The target was a PA2169 family four-helix-bundle protein from Sphingobacteriaceae.

Target sequence: MATTETAENQISALNKLIKINNDRAEGYKKGLEGTQDADLKTLFTGYVAQSQKNSAELEGFVKSLGGEPADSTSISGDLHHAWMDVKSTFTGKDRHSVLADCEAGEDVAKKAYKEALGDTDISWDANISSAISSQNQGILSAHNEVKALRDAAKS

Starting minibinder sequence: SEKERREDFELLYDFAEAKVDQFLAGLDEMTPEVRERVLRLRREGLAALQEVKAAEGGFEEKRRKLRAVLRRIAEAQEEIRRLRAAQ

Structure prediction before any mutation:
């Protein structure tokens, strides 16, 4: 009853974060296809792996709570398509534009983690909130790096 | 579910807002003419987003409208880049 409602609220929030990480992974994969810059290829490869690791960890928590993990991105993949639309990804977008799209996507992820951690209607199990906080720090670091590279890039 | 459709619309909306916010990057380095154009493009983008948010109808229709606004935002970003390069 109260335990079931508490688990359901955690599962719902976790599944939103899973979808965001799946969209993030797909967005950076498209970024890899769209950039010729060796430093960005290395960075984006790392962020794909980071997103996949985050998603897998969150899936484990959903399963431990008795829920079904989300196994998709946002509806029809709208977010990751918007992140790196197909036309611009394959036409060789300039460095600033690629990073700007990534930074916008990171803003969405950053907001989602802040909302999950700050939602007073969610009574997080301590181990789960600790893991989300750790993932949040990784997202914030990625956001700051992408933003700095974007600002340093001249279009 | 309807909850999932709303959440996915909100995620895409947040992304579109983030893209419009980027119009302000480097505003202080723009000439007055370019700055005025950029600020107008920003106002237009935000107004278009608010119109989609306030619209009646199901989330499928609202998502379609939002995707159209995203294309306009991308075009505006390209225009801003060209204006900055020319100043």
């Amino acid at each position: 009853m109260a335990t079931t409602e508490t688990a359901e609220n955690q599962i719902s929030a976790l599944n939103k974060l899973i979808k965001i990480n799946n969209d993030r992974a797909e967005g950076y994969k498209k970024g890899l296809e769209g950039t010729q810059d060796a430093d960005l290829k290395t960075l984006f490869t790392g962020y794909v792996a980071q997103s996949q690791k985050n998603s897998a960890e969150l899936e484990g928590f959903v399963k431990s709570l008795g829920g079904e993990p989300a196994d998709s991105t946002s509806i029809s993949g709208d977010l990751h398509h918007a992140w790196m639309d197909v036309k611009s990804t394959f036409t060789g977008k300039d460095r600033h534009s690629v990073l700007a799209d990534c930074e916008a996507g990171e803003d969405v992820a950053k907001k989602a983690y802040k909302e999950a951690l700050g939602d007073t209607d969610i009574s997080w199990d301590a181990n789960i909130s600790s893991a989300i906080s750790s993932q949040n720090q990784g997202i914030l670091s990625a956001h700051n790096e992408v933003k700095a590279l974007r600002d340093a890039a001249k279009s | 579910s309807e909850k999932e459709r709303r959440e996915d619309f909100e995620l895409l909306y947040d992304f579109a807002e983030a893209k419009v916010d980027q119009f302000l990057a480097g505003l202080d380095e723009m000439t007055p003419e370019v700055r005025e154009r950029v600020l107008r493009l920003r106002r237009e983008g935000l107004a278009a987003l608010q119109e989609v948010k306030a619209a009646e109808g199901g989330f499928e229709e609202k998502r379609r409208k939002l995707r159209a606004v995203l294309r306009r935002i991308a075009e505006a970003q390209e225009e801003i880049r060209r204006l900055r390069a020319a100043q």

All structures and outcomes described here were predicted by computation, and none was measured in the laboratory.

## Step 1: Q22F

Q22F came out far behind in the prediction against the reference, the best design so far and at this point the starting binder. Q22, in the binder's first helix, had rested against target A100 and hydrogen-bonded to its backbone and to E103. Phenylalanine can make neither bond, and the variant could not be placed reliably on the target.

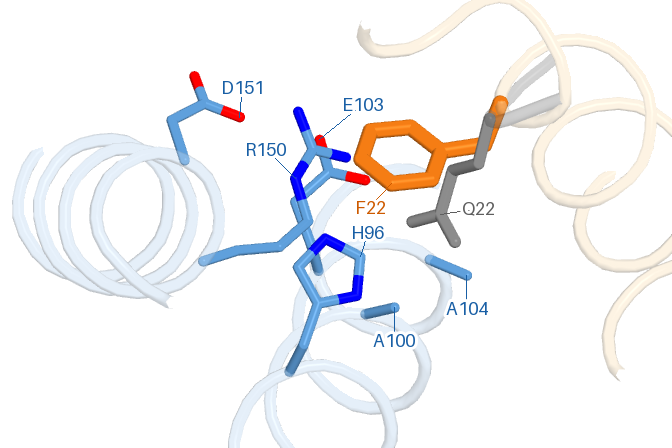
Q22F overlaid on the earlier design's pose near target A100, E103 and R150, with the old side chain gray, the new one orange and target residues blue. Dashes in these pictures mark polar contacts in a single prediction; the text follows the consensus of the predictions, so the two can differ.

## Step 2: Q22Y

Q22Y was predicted to be severely damaging, and again the binding mode was uncertain. Tyrosine offers a hydroxyl, but on a rigid ring that probably could not reproduce the bonds of glutamine's flexible amide to target A100 and E103.

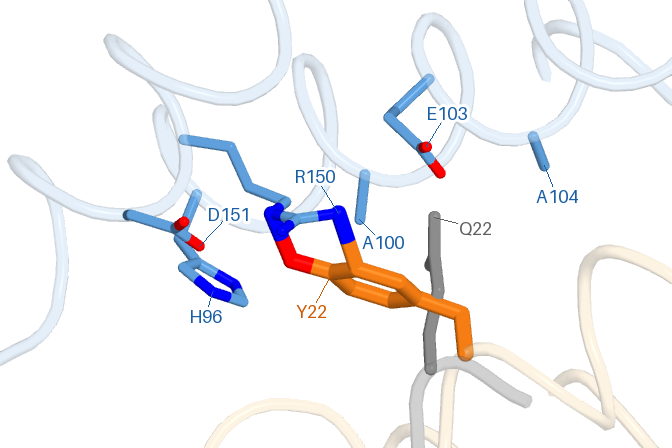
Q22Y beside target A100, E103 and R150.

## Step 3: A18G

With A18G, predicted binding was much weaker, and no dependable complex emerged. The alanine methyl had sat against target A104. Glycine removed that contact and may also have loosened the first helix, since it favors helical structure far less than alanine.

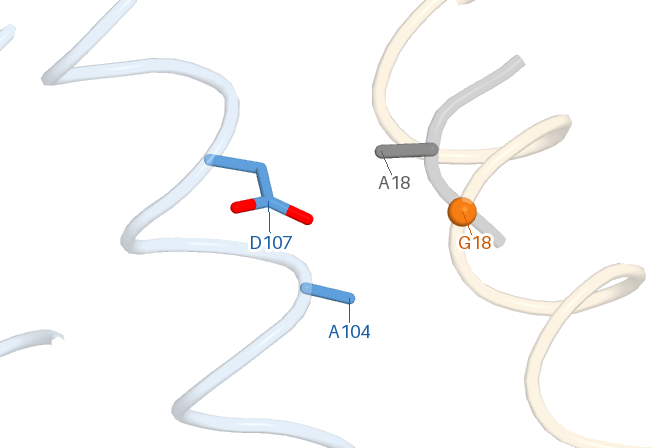
A18G with target A104 and D107.

## Step 4: R5E

The predicted effect of R5E was positive, and the variant became the reference. Neither residue at this first-helix position touched the target consistently, and binder D8 lost its packing against target I75, so the contacts did not explain the gain. The charge reversal may have acted indirectly.

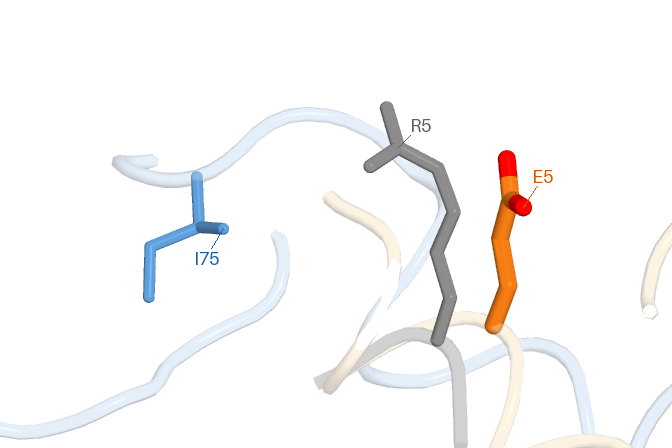
R5E with target I75.

## Step 5: L12S

L12S was expected to give a weaker binder and was dropped. In the reference, L12 of the first helix only grazed target A82, whereas serine hydrogen-bonded to the backbone of target D78. Binder Q22 also exchanged its bond to the target A100 backbone for one to R150. The new bonds apparently did not compensate for that loss or for the removal of leucine's bulk.

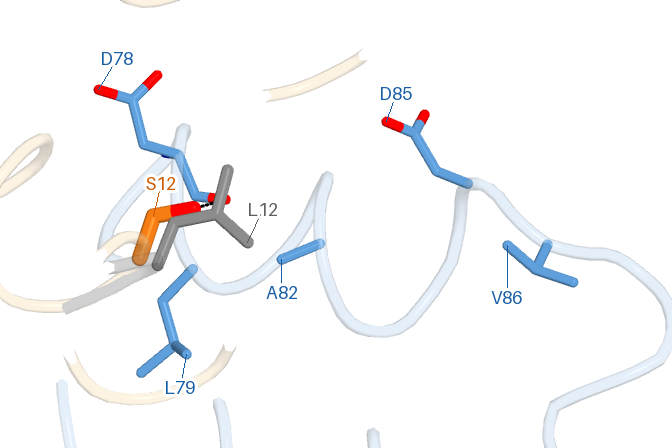
L12S among target D78, L79 and A82.

## Step 6: L12I

L12I fell far behind the reference in the prediction. Isoleucine brushed target D78 and A82, and the binder shifted: its L70 met target A82, while its F15 and K19 lost their packing on target A104. Because isoleucine is as hydrophobic as leucine, the two changes at this position suggested that leucine's shape helped seat the helix.

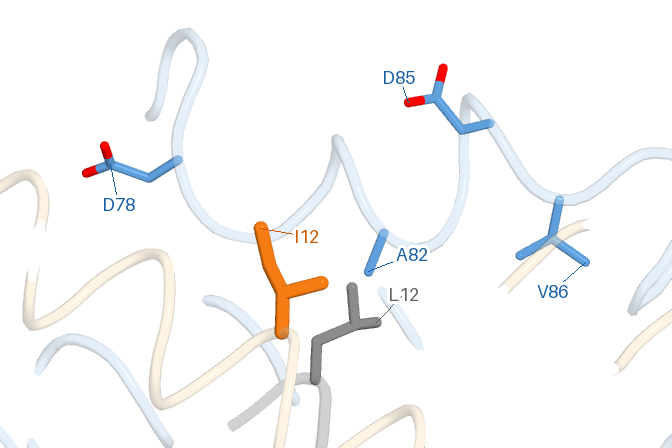
L12I near target D78 and A82.

## Step 7: D14L

Predicted binding was weaker with D14L. The first-helix aspartate had lain against target K111 and formed a salt bridge with it. Leucine made nonpolar contact with K111 and V108, but seemed a poorer neighbor for the charged lysine.

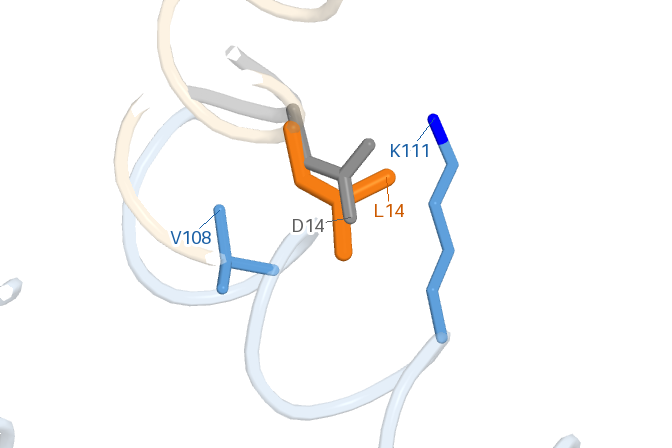
D14L facing target V108 and K111.

## Step 8: D8Y

D8Y had a strongly negative predicted effect. D8, early in the first helix, had made only glancing contact with target D78 and L79. Tyrosine instead lay against target H81 and A82 and hydrogen-bonded to D85. These added contacts did not account for the decline, although the ring may have been too large for the usual arrangement at this end of the helix.

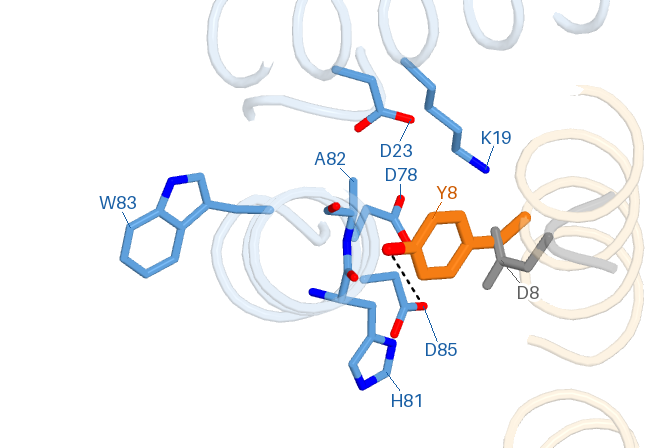
D8Y with target D78, H81, A82 and D85.

## Step 9: D14G

D14G came out behind in the prediction. Glycine gave up both the packing and the salt bridge with target K111, leaving a faint contact with V108. Greater flexibility in the helix may have added to the cost.

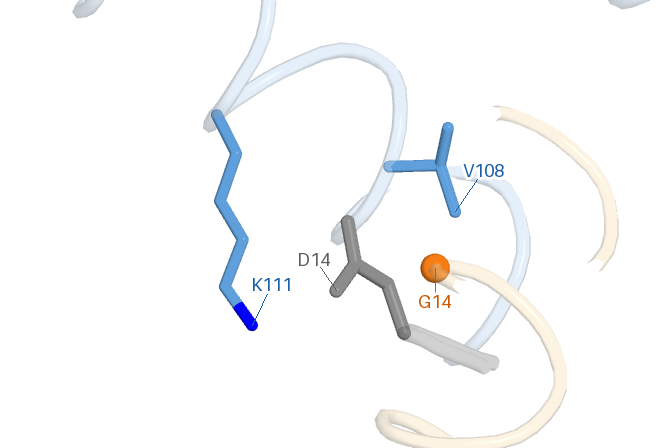
D14G opposite target V108 and K111.

## Step 10: L11Q

L11Q was expected to produce a far weaker binder, and its position on the target could not be established. L11, in the first helix, had packed against target I20. A polar amide was presumably a poor partner for that hydrocarbon side chain.

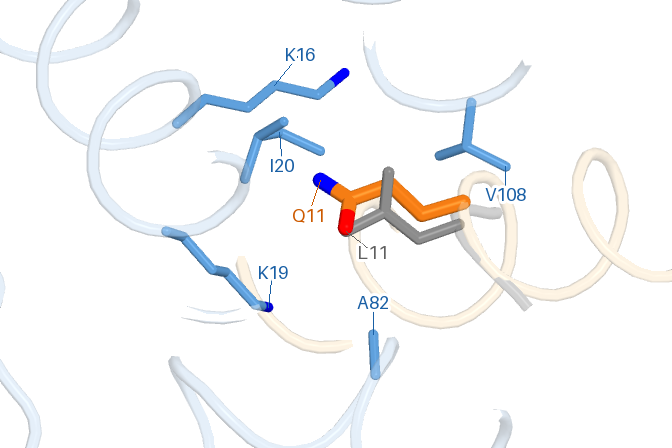
L11Q overlaid on the earlier design's pose near target K16, K19 and I20.

## Step 11: A25D

A25D was predicted to be advantageous and joined R5E in the reference. The alanine, in the loop after the first helix, had made no lasting contact with the target. Aspartate formed a salt bridge with target R150, which probably helped by extending the interface without disturbing its center.

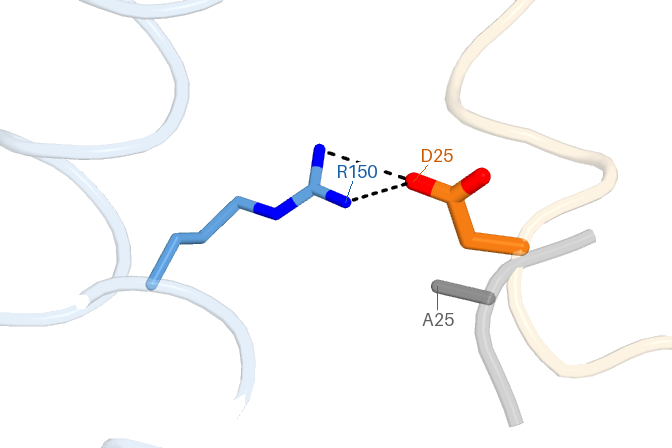
A25D with target R150.

## Step 12: D14S

D14S was predicted to be tolerated, but offered no clear gain and was not retained. In the new reference, D14 touched target V108 as well as forming its salt bridge with K111. Serine kept only the V108 contact, so the salt bridge appeared dispensable in this background. Taken with leucine and glycine, which were tried on the previous reference, this suggested a preference for a small polar side chain, whether charged or not.

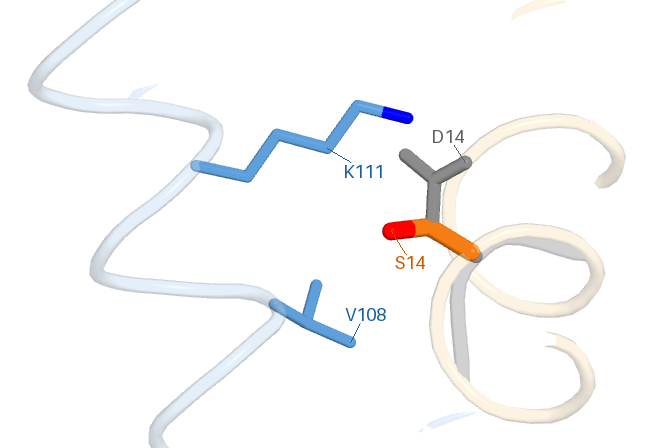
D14S beside target V108 and K111.

## Step 13: R63V

For R63V, predicted binding was much weaker. R63, in the binder's third helix, had formed a salt bridge with target D78, whereas valine simply lay against D78 and L79. The binder moved, its L12 leaving target D78 for W83 and its F15 leaving L79 and reaching V86 and F90. Binder L11 also lost contact with target K19. The long, charged arginine therefore seemed to help hold the binder in register.

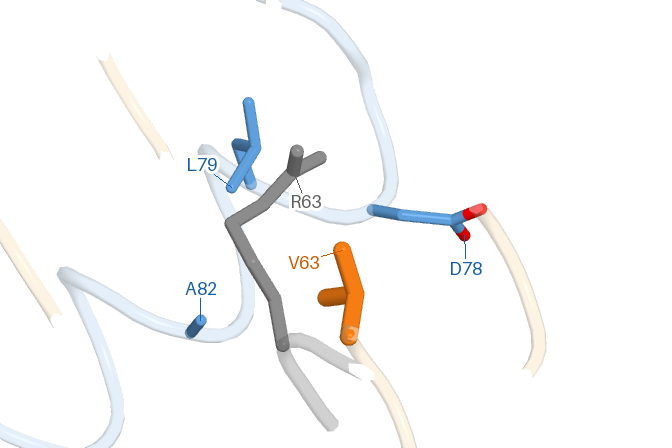
R63V near target D78, L79 and A82.

## Step 14: F15Y

F15Y left predicted binding about the same and was not carried forward. F15, in the middle of the first helix, occupied a largely nonpolar patch formed by target L79, A82, W83, A104, G105 and V108. Tyrosine kept these contacts except the one with W83, while binder L11 lost its contact with target K19. The shared aromatic ring probably did most of the work.

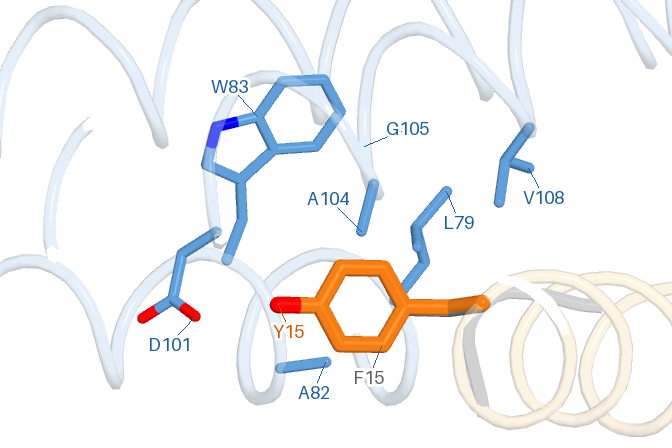
F15Y among target L79, A82, W83, A104, G105 and V108.

## Step 15: A18E

The prediction placed A18E far behind the reference. Glutamate still touched target A104, but also pressed against D107, bringing like charges together, and binder L11 lost contact with target K19. Repulsion and crowding were plausible causes. Together with A18G, this suggested a site suited to a methyl group.

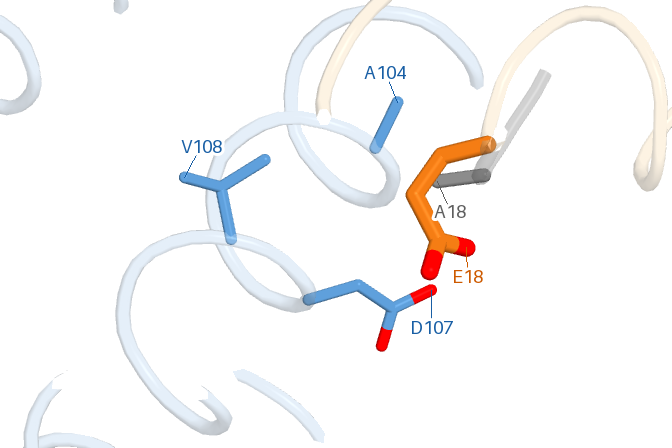
A18E with target A104, D107 and V108.

## Step 16: E78N

The predicted effect of E78N was essentially neutral, and the reference stood. This third-helix glutamate had only skimmed target T91 and S97, and asparagine made no persistent contact. Neither those peripheral contacts nor the one between binder L11 and target K19, which was also lost, appeared to matter much.

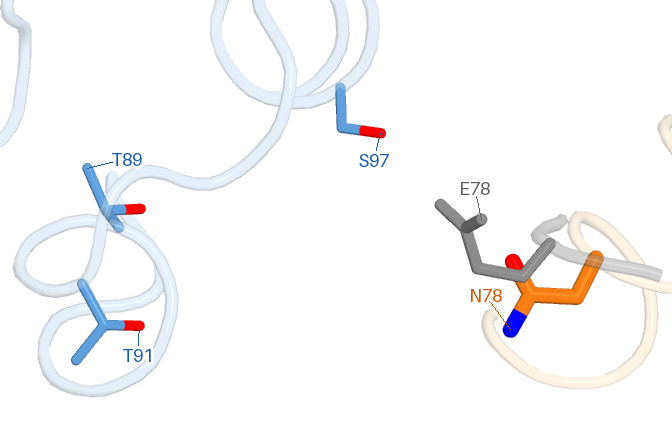
E78N near target T89, T91 and S97.

## Step 17: E4R

E4R came out level in the prediction and was not kept. Near the start of the first helix, the glutamate had lightly touched target K19, and arginine lightly touched K19 and I75. The position seemed too loosely engaged for its charge to matter.

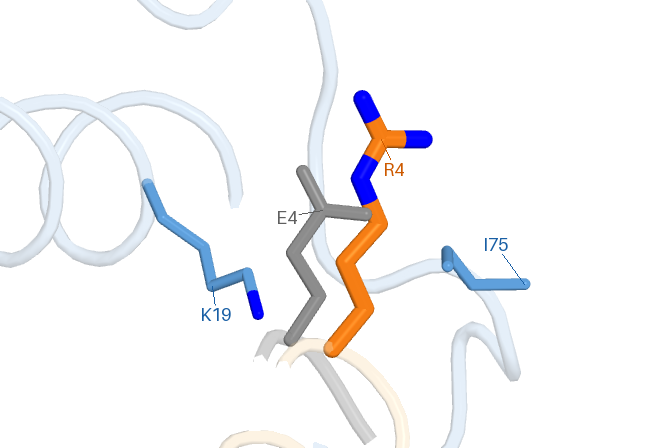
E4R with target K19 and I75.

## Step 18: A74N

With A74N, predicted binding was stronger, and the change was adopted. The third-helix alanine had no regular target partner, and asparagine only just reached target D101. Meanwhile, binder L11 lost contact with target K19, binder D14 with target V108, and binder R81 lost its salt bridge with target D94. A polar amide might suit the surroundings of D101, but the contacts gave no clear explanation.

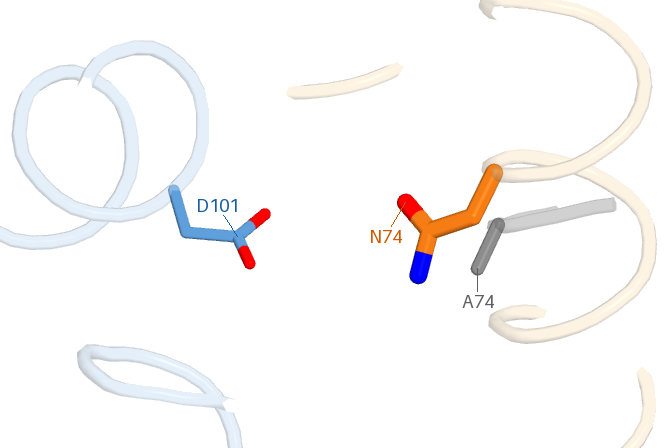
A74N with target D101.

## The final design

The best design carried R5E/A25D/A74N. It came out far ahead of the starting binder in the prediction, and its interface was modelled with confidence.

Final sequence: SEKEEREDFELLYDFAEAKVDQFLDGLDEMTPEVRERVLRLRREGLAALQEVKAAEGGFEEKRRKLRAVLRRINEAQEEIRRLRAAQ

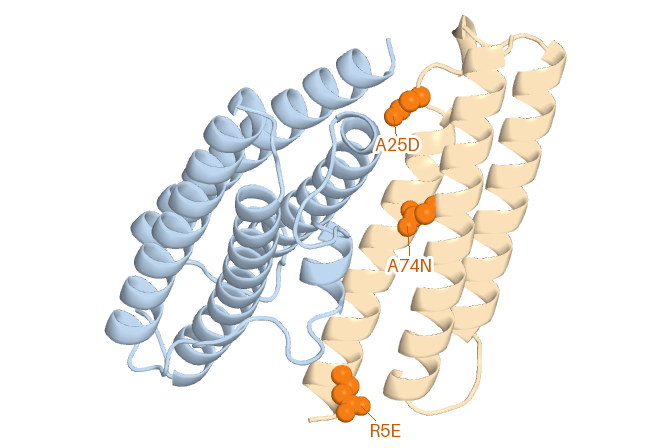
The final complex, with the target pale blue, the binder pale orange and the side chains that differ from the start as orange spheres.

## What the target wanted

The predictions favored a first helix with closely fitted nonpolar side chains: leucine at position 11 against target I20 and L79, leucine at 12 beside target D78, an aromatic ring at 15 in the patch between target L79 and V108, and alanine at 18 against target A104.

Around this core they favored polar partners, notably glutamine at binder position 22 for target A100 and E103, arginine at 63 for target D78, and aspartate at 25 for target R150. Position 14 accepted aspartate or serine. In the final model, binder D8 hydrogen-bonded to the target loop at I75 and S76. Binder K19 and R67 formed salt bridges with target D101 and D78, respectively, although neither was varied. Glutamate at 5 and asparagine at 74 were favored for unclear reasons, while positions 4 and 78 tolerated the changes tried.

The predictions argued against aromatic rings at binder positions 8 and 22, glutamine at 11, serine or isoleucine at 12, leucine or glycine at 14, glycine or glutamate at 18, and valine at 63. New contacts were generally not favored when they replaced these well-fitted side chains or shifted the binder on the target.